The starting design was a 63-residue minibinder modelled against RNA polymerase subunit sigma from Verrucomicrobiota, with its second and third helices forming most of the interface.

Target sequence, possibly a single domain: MSKNAALRPWYSDMDTPAEVNATGETFLRTLAEHERWLAGYVHSLVTRPADAEDILQECKIVLWKKFSTFQPGTHFRAWARTIALHQILNYRRAEQRRPWSTLEREFIEAVAAEIDRRSDHLDRRAEGLRACLRKLPEAHRAIVVWRYYEDCDIAAIAARSGRTEEAVYRLLSRIRVALNDCINRRLGSVAPA

Starting binder: MEEFIKRLERLRDGRPPEIYRGIYDIIIEFARKYPEAKEPLEDFAKIPEREQRLYYAVFPEDR

Predicted complex (target, then binder):
Amino acid sequence: MSKNAALRPWYSDMDTPAEVNATGETFLRTLAEHERWLAGYVHSLVTRPADAEDILQECKIVLWKKFSTFQPGTHFRAWARTIALHQILNYRRAEQRRPWSTLEREFIEAVAAEIDRRSDHLDRRAEGLRACLRKLPEAHRAIVVWRYYEDCDIAAIAARSGRTEEAVYRLLSRIRVALNDCINRRLGSVAPA
Amino acid sequence: MEEFIKRLERLRDGRPPEIYRGIYDIIIEFARKYPEAKEPLEDFAKIPEREQRLYYAVFPEDR
């Protein structure tokens, strides 16, 4: 029967546009509730922030494609974790020059389980840092990534960005202050007055 | 191997975000159990190490 789905009028009364729209709205609301956790999960297992963002977007696409198979009443995070883990393992396999063999899967699964165990005690500052990084202008975020994730020294960043070394140094200082302020505003918005 | 483990123990025993402390624990466990995996474990450890560098740059008091 499933092999003949293309022969069924998918626009029949049983598959109304309202039902399709309601499913999409349910997915978007559910994803929004868990997106912060999902982003933290992916970023904890992927070295480069740009790669982590790409993987996160791929995870969302796969989650949507498979949402019709998600059993209501089960734990969304457990289901999403399984899908995200497959995406991360595929990424890591493509990037490995010396694969770990069977040990890599065991290791990554142990790390994933540890992240899940600690998810109820998430560091709000670390979560806020990721959120505030996304709010930076692209040019500023690139400088942060070069400095802290790619270990570029100030001279290399100056050359890449068309700035003097002094300007890069001052900009990094201002960005760190801006990130601190952004994070503290997020934390203060949930604190009692 | 011993130097690698000692480095991770110092990073863990600082005040990293809680999630990275747990990741260091798992890396150390595997490094002790599977010494042959030192190189890929060192490569993976760069993830929490780099995140921790930025975190301390923004919150130097947590160092």

Binder helix 2 lay along target F107, V111 and I115. Helix 3 ran from target W100, past L45, to a hydrophobic patch around L129 and Y148, and the binder's tail met target R125.

All structures and all gains, losses and ties described here were computed, not measured. Each variant was compared with the template, the best design up to that point. Mutated residues belong to the binder, and their contact partners to the target.

The first variant, Y34H, changed a loop tyrosine resting on target L103. After this mutation, the binder was predicted to bind much as before. Histidine kept the contact, suggesting that either ring could cover the leucine. The starting design remained the template.

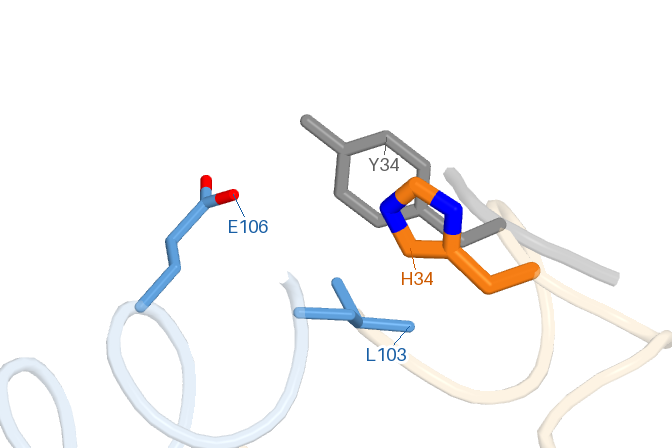
Y34H beside target L103 and E106, with the old side chain in gray, the new one in orange and target residues in blue. In every panel, a dashed line is a polar contact in that particular model; the text counts only contacts that most of the models share.

Y34H was next combined with F30Y and I47N. F30 had touched target E106, F107 and A110, and I47 had lain along target S44 to T47. This variant was expected to lose a great deal of affinity. Y30 touched target L103 and F107, while N47 hydrogen-bonded to the backbone of S44 but left L45 and V46. Since Y34H alone was neutral, lost packing at binder position 30, 47 or both was the likely cause.

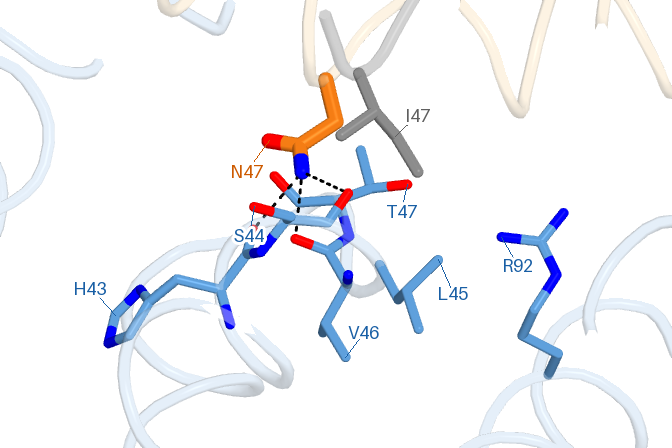
I47N with target H43 to T47 and R92.

L41I and F44R altered a leucine touching target W100 and F107 and a phenylalanine set among L45, R92, F107, I108 and V111. The pair seemed to diminish predicted affinity sharply, and the variant could not be placed reliably. Arginine plausibly suited neither the hydrophobic site nor the positive charge of target R92, although L41I may have contributed.

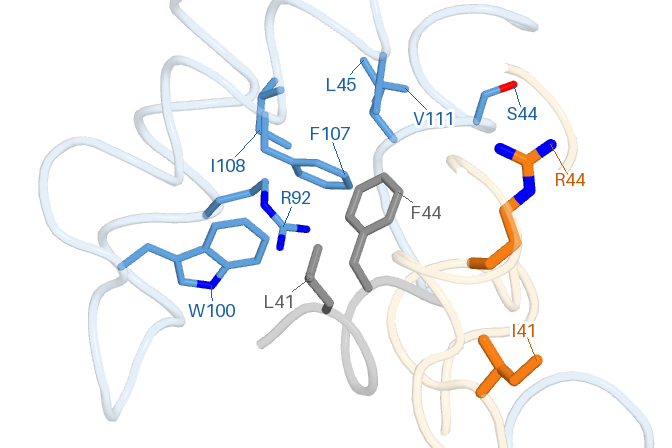
F44R and L41I laid onto the template's pose, near target L45, R92, W100 and F107.

D25M replaced an aspartate with no consistent partner, and Y55F removed the hydroxyl from a tyrosine lying against target R125. Relative to the template, they greatly lowered computed affinity. No dependable pose emerged, and the earlier contacts did not explain so large a loss.

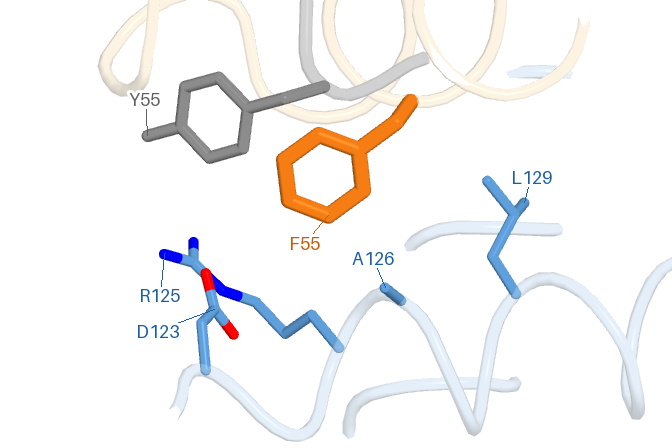
Y55F with target D123, R125, A126 and L129.

Another variant carried E18P, Y20E and L41M. E18 had formed a salt bridge with target R118, Y20 had grazed S44 and R130, and L41 had met W100 and F107. After these mutations, the binder was predicted to bind far more loosely, and its placement was uncertain. The lost salt bridge, a proline in helix 2 or a poorer fit of methionine could each have mattered.

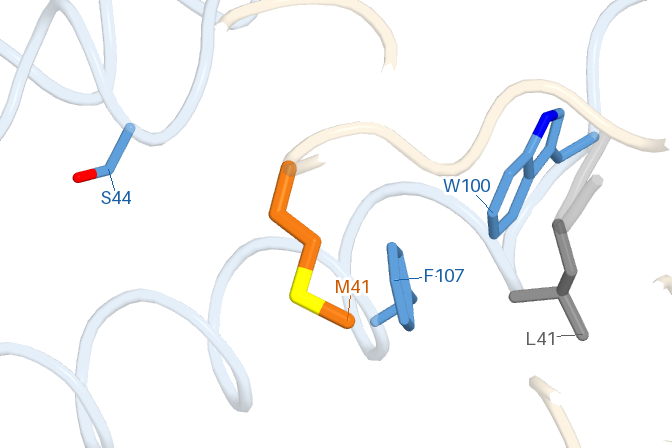
L41M superimposed on the template's pose, with target S44, W100 and F107.

Y20L, I26T and E51K changed the same peripheral tyrosine, an isoleucine on target F107 and V111, and a glutamate against Y149. This variant was expected to gain affinity and became the template. L20 had no regular partner, while T26 kept the isoleucine's contacts and added target A110. K51 hydrogen-bonded to the backbone of target H43, V46 and T47. Lysine's amino group suits backbone carbonyls, making it a plausible but unproven source of the gain.

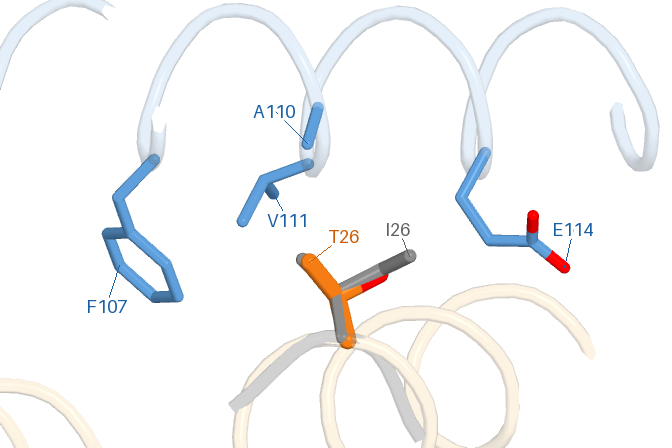
I26T with target F107, A110, V111 and E114.

L41E put an acid in place of the leucine against target W100 and F107. It seemed to diminish modelled affinity severely, leaving no reliable pose. These aromatic rings probably offered too little to repay the cost of stripping water from a carboxylate.

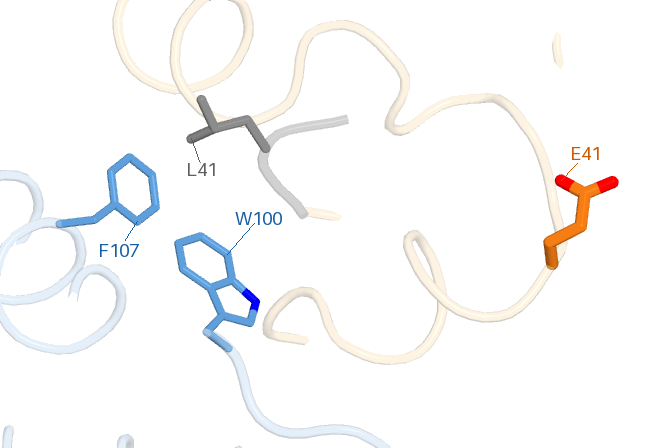
L41E laid onto the template's pose, beside target W100 and F107.

I19E and L54F changed an isoleucine on target I115 and a leucine surrounded by L129, L133, V144, Y148 and Y149. With the template as the baseline, they raised predicted affinity, and both were carried forward. E19 touched target L122, hydrogen-bonded to the backbone of D123 and formed a salt bridge with R130. F54 kept the leucine's partners and reached target L179. Either the polar contacts or the fuller pocket could have helped.

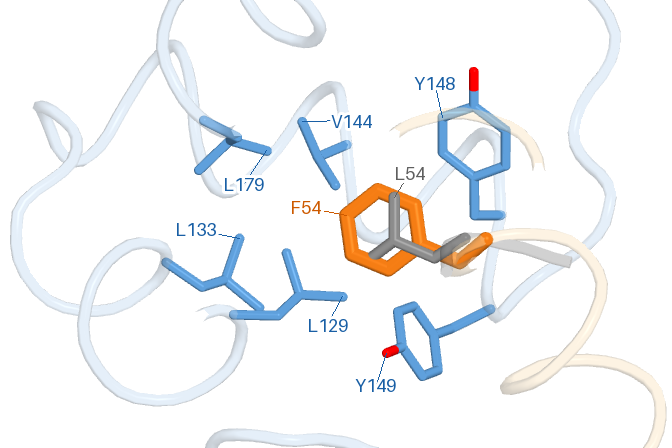
L54F among target L129, L133, V144, Y148, Y149 and L179.

E19Y and F54I replaced both of those new residues, while A57F enlarged an alanine on target Y148. After these mutations, the binder was predicted to bind more loosely. Y19 gave up the glutamate's partners for target S44, and I54 lost V144 and L179. F57 added target L172 and R176, apparently without making up the difference.

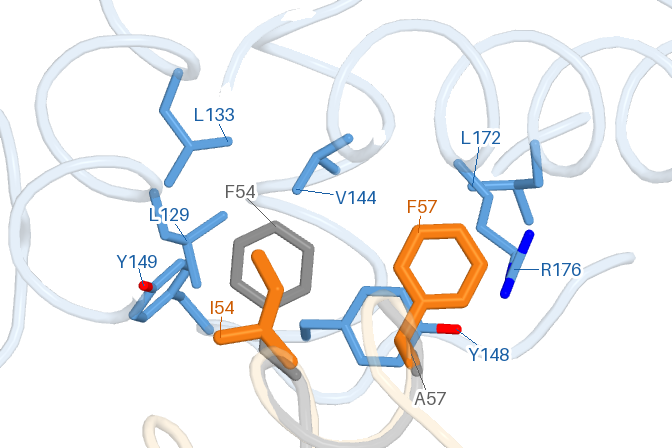
F54I and A57F with target residues including V144, Y148, L172 and R176.

T26V, Y34H and F54L altered the threonine on target F107, A110 and V111, the tyrosine on L103 (now also hydrogen-bonded to E106), and the pocket phenylalanine. The variant was expected to keep roughly the template's affinity and was not adopted. V26 added target E114, H34 lost the hydrogen bond, and L54 lost L179. Unless the effects cancelled, the larger ring at binder position 54 was dispensable.

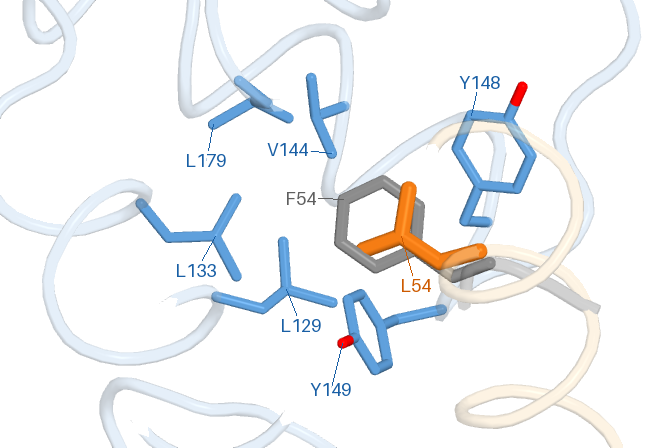
F54L with target L129, L133, V144, Y148, Y149 and L179.

R50Q replaced an arginine that lay on target Y149 and formed a salt bridge with D151. It seemed to leave computed affinity intact, and the template was unchanged. Glutamine still touched target Y149 and hydrogen-bonded to D151, so a neutral donor appeared sufficient.

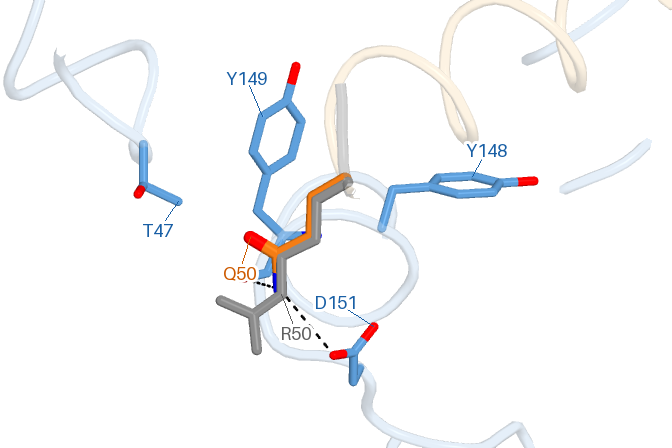
R50Q with target T47, Y148, Y149 and D151.

F59E changed the tail phenylalanine resting against target R125 and I183. Compared with the template, it lowered predicted affinity steeply. E59 only brushed target N180, and the binder shifted, losing the salt bridge between its E18 and target R118. The ring probably anchored the tail in a way that an acid could not, even with an arginine nearby.

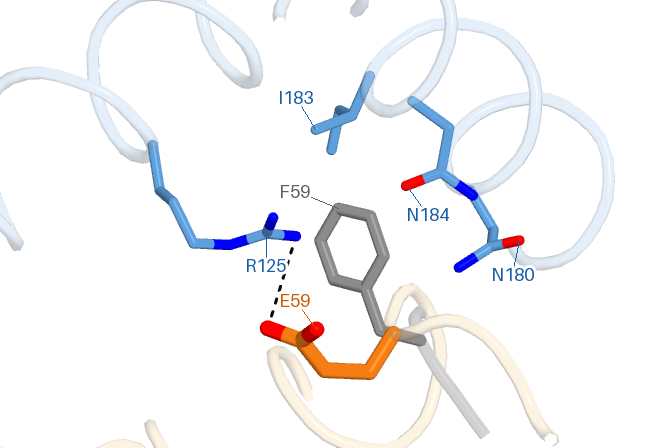
F59E with target R125, N180, I183 and N184.

E18Q neutralized the glutamate that touched target H121 and paired with R118. After this mutation, the binder was predicted to bind less tightly. Glutamine kept target H121 but offered R118 a hydrogen bond in place of the salt bridge. In contrast to binder position 50, the charge itself seemed to matter here.

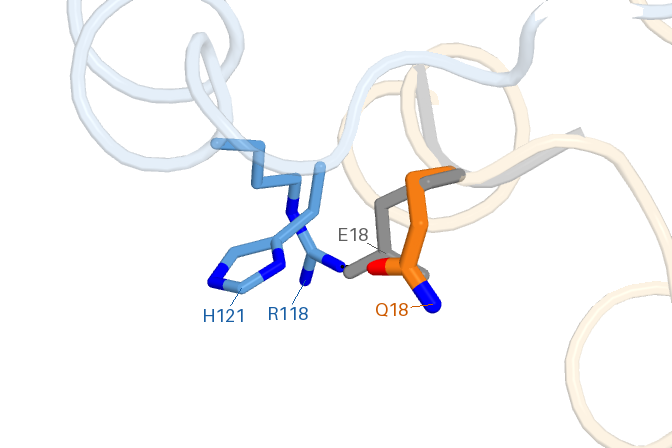
E18Q with target R118 and H121.

T26I and F54L restored the starting residues where threonine had met target F107, A110 and V111 and phenylalanine had filled the L129 pocket. This variant was expected to match the template's affinity and was not retained. I26 added target E114, and L54 again lost L179. The tie suggested that the earlier gains owed more to I19E and to E51K or Y20L.

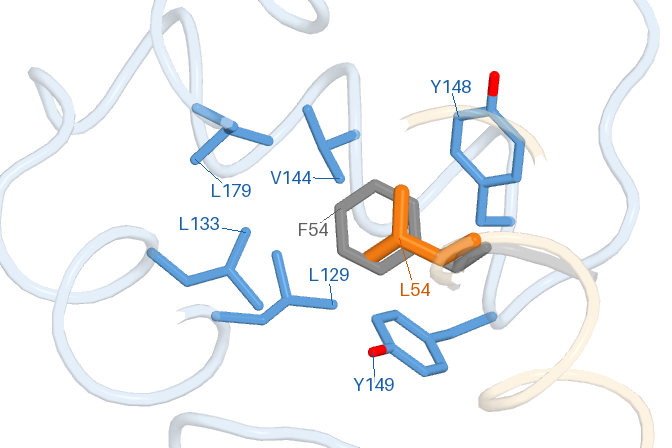
F54L amid target L129, L133, V144, Y148, Y149 and L179.

P40L replaced a helix 3 proline that touched target W100. It seemed to enhance predicted affinity and entered the template. L40 settled against target L103 and E104. Nearby, binder D43 gained a salt bridge to target R92 and a hydrogen bond to Q96, while binder L41 left target W100. The larger nonpolar side chain, and perhaps a more regular helix, may have seated this segment better.

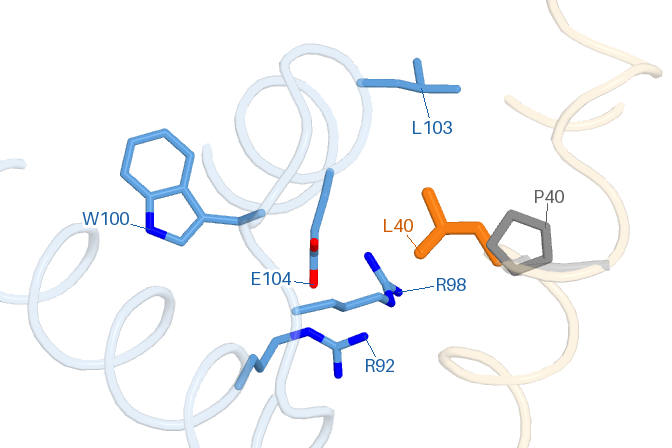
P40L with target R92, R98, W100, L103 and E104.

E19Q, F30I and V58M came together. E19 had engaged target L122 and D123, F30 had covered L103, E106, F107 and A110, and V58 had met L179 and N180. Against the template, the set greatly lowered computed affinity. Q19 moved to target I115, I30 kept only F107, and M58 added L129 and R176 but lost the backbone hydrogen bond to N180. Reduced coverage by binder position 30 was one plausible contributor.

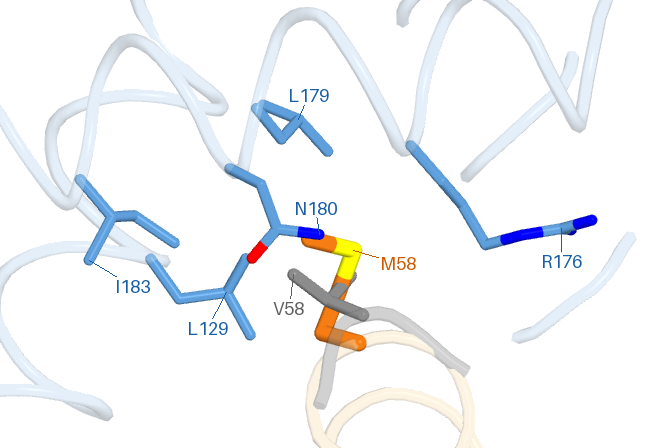
V58M with target L129, R176, L179, N180 and I183.

D25W and T26Y replaced an aspartate now paired with target R118, close to E114, and the threonine on F107, A110 and V111. Afterwards, the binder was predicted to bind much more loosely. W25 scarcely reached target R118. Y26 kept the threonine's partners, but binder F30 lost target E106 and A110. The bulky rings may have pushed the helices apart, compounding the lost salt bridge.

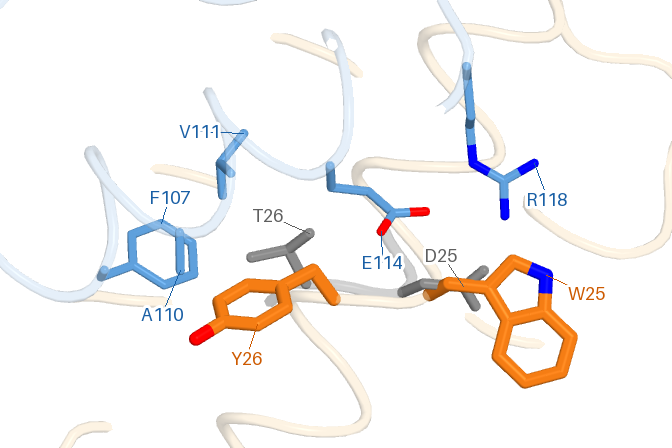
T26Y and D25W with target F107, A110, V111, E114 and R118.

E19T, I23F and V58S changed the glutamate at target L122 and D123, an isoleucine against S44, V111 and I115, and the valine on L179 and N180. The variant was expected to lose much of its affinity. The binder moved, with T19 touching target H121 and L122, F23 retaining only V111, and S58 finding no lasting partner. Too much bulk at binder position 23 and too little nonpolar surface at 58 may both have contributed.

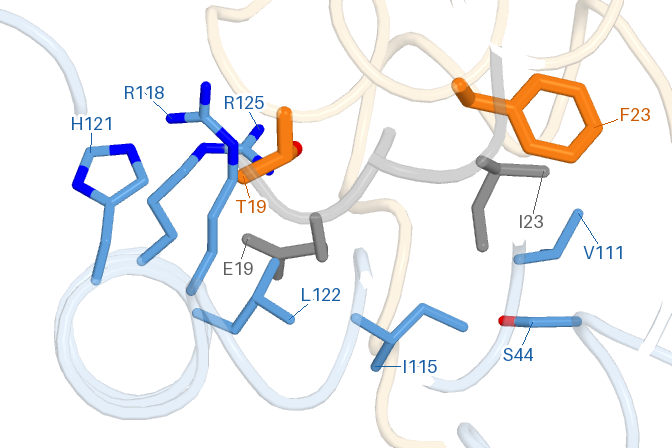
E19T and I23F with target residues including S44, V111, I115, H121 and L122.

The best design overall carried I19E, Y20L, I26T, P40L, E51K and L54F. It was predicted to bind far better than the starting design, with a confidently modelled interface.

Final binder: MEEFIKRLERLRDGRPPEELRGIYDTIIEFARKYPEAKELLEDFAKIPERKQRFYYAVFPEDR

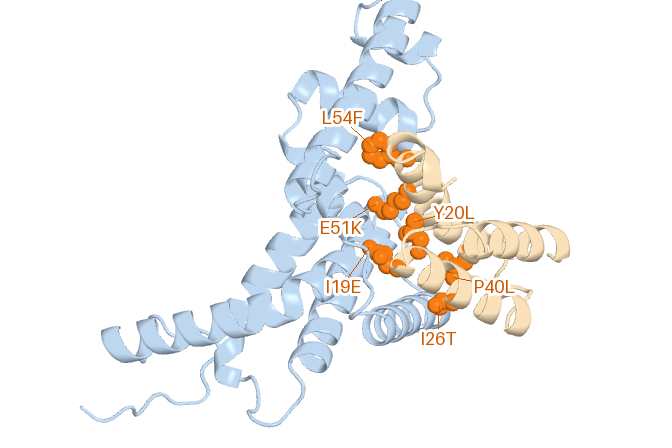
The final complex, with the target in pale blue, the binder in pale orange and side chains that differ from the start as orange spheres.

The predictions favored a binder that covered two hydrophobic regions of the target. Around target F107 and V111, this meant aromatic binder residues at 30 and 44 and aliphatic ones at 23, 40 and 41, with I47 beside target L45. From target L129 and Y148 to I183, it meant leucine or phenylalanine at binder position 54, valine at 58 and phenylalanine at 59. Single mutations supported positions 40, 41 and 59, while the rest were inferred from contacts and combined changes.

Around that core, the predictions favored an acid at binder position 18 facing target R118, and probably glutamate at 19 and lysine at 51 to bond with the target's backbone. They tolerated threonine, valine or isoleucine at binder position 26, histidine at 34 and glutamine at 50. They argued against charges at the hydrophobic anchors and, less certainly, against new bulky rings at binder positions 23, 25 and 26.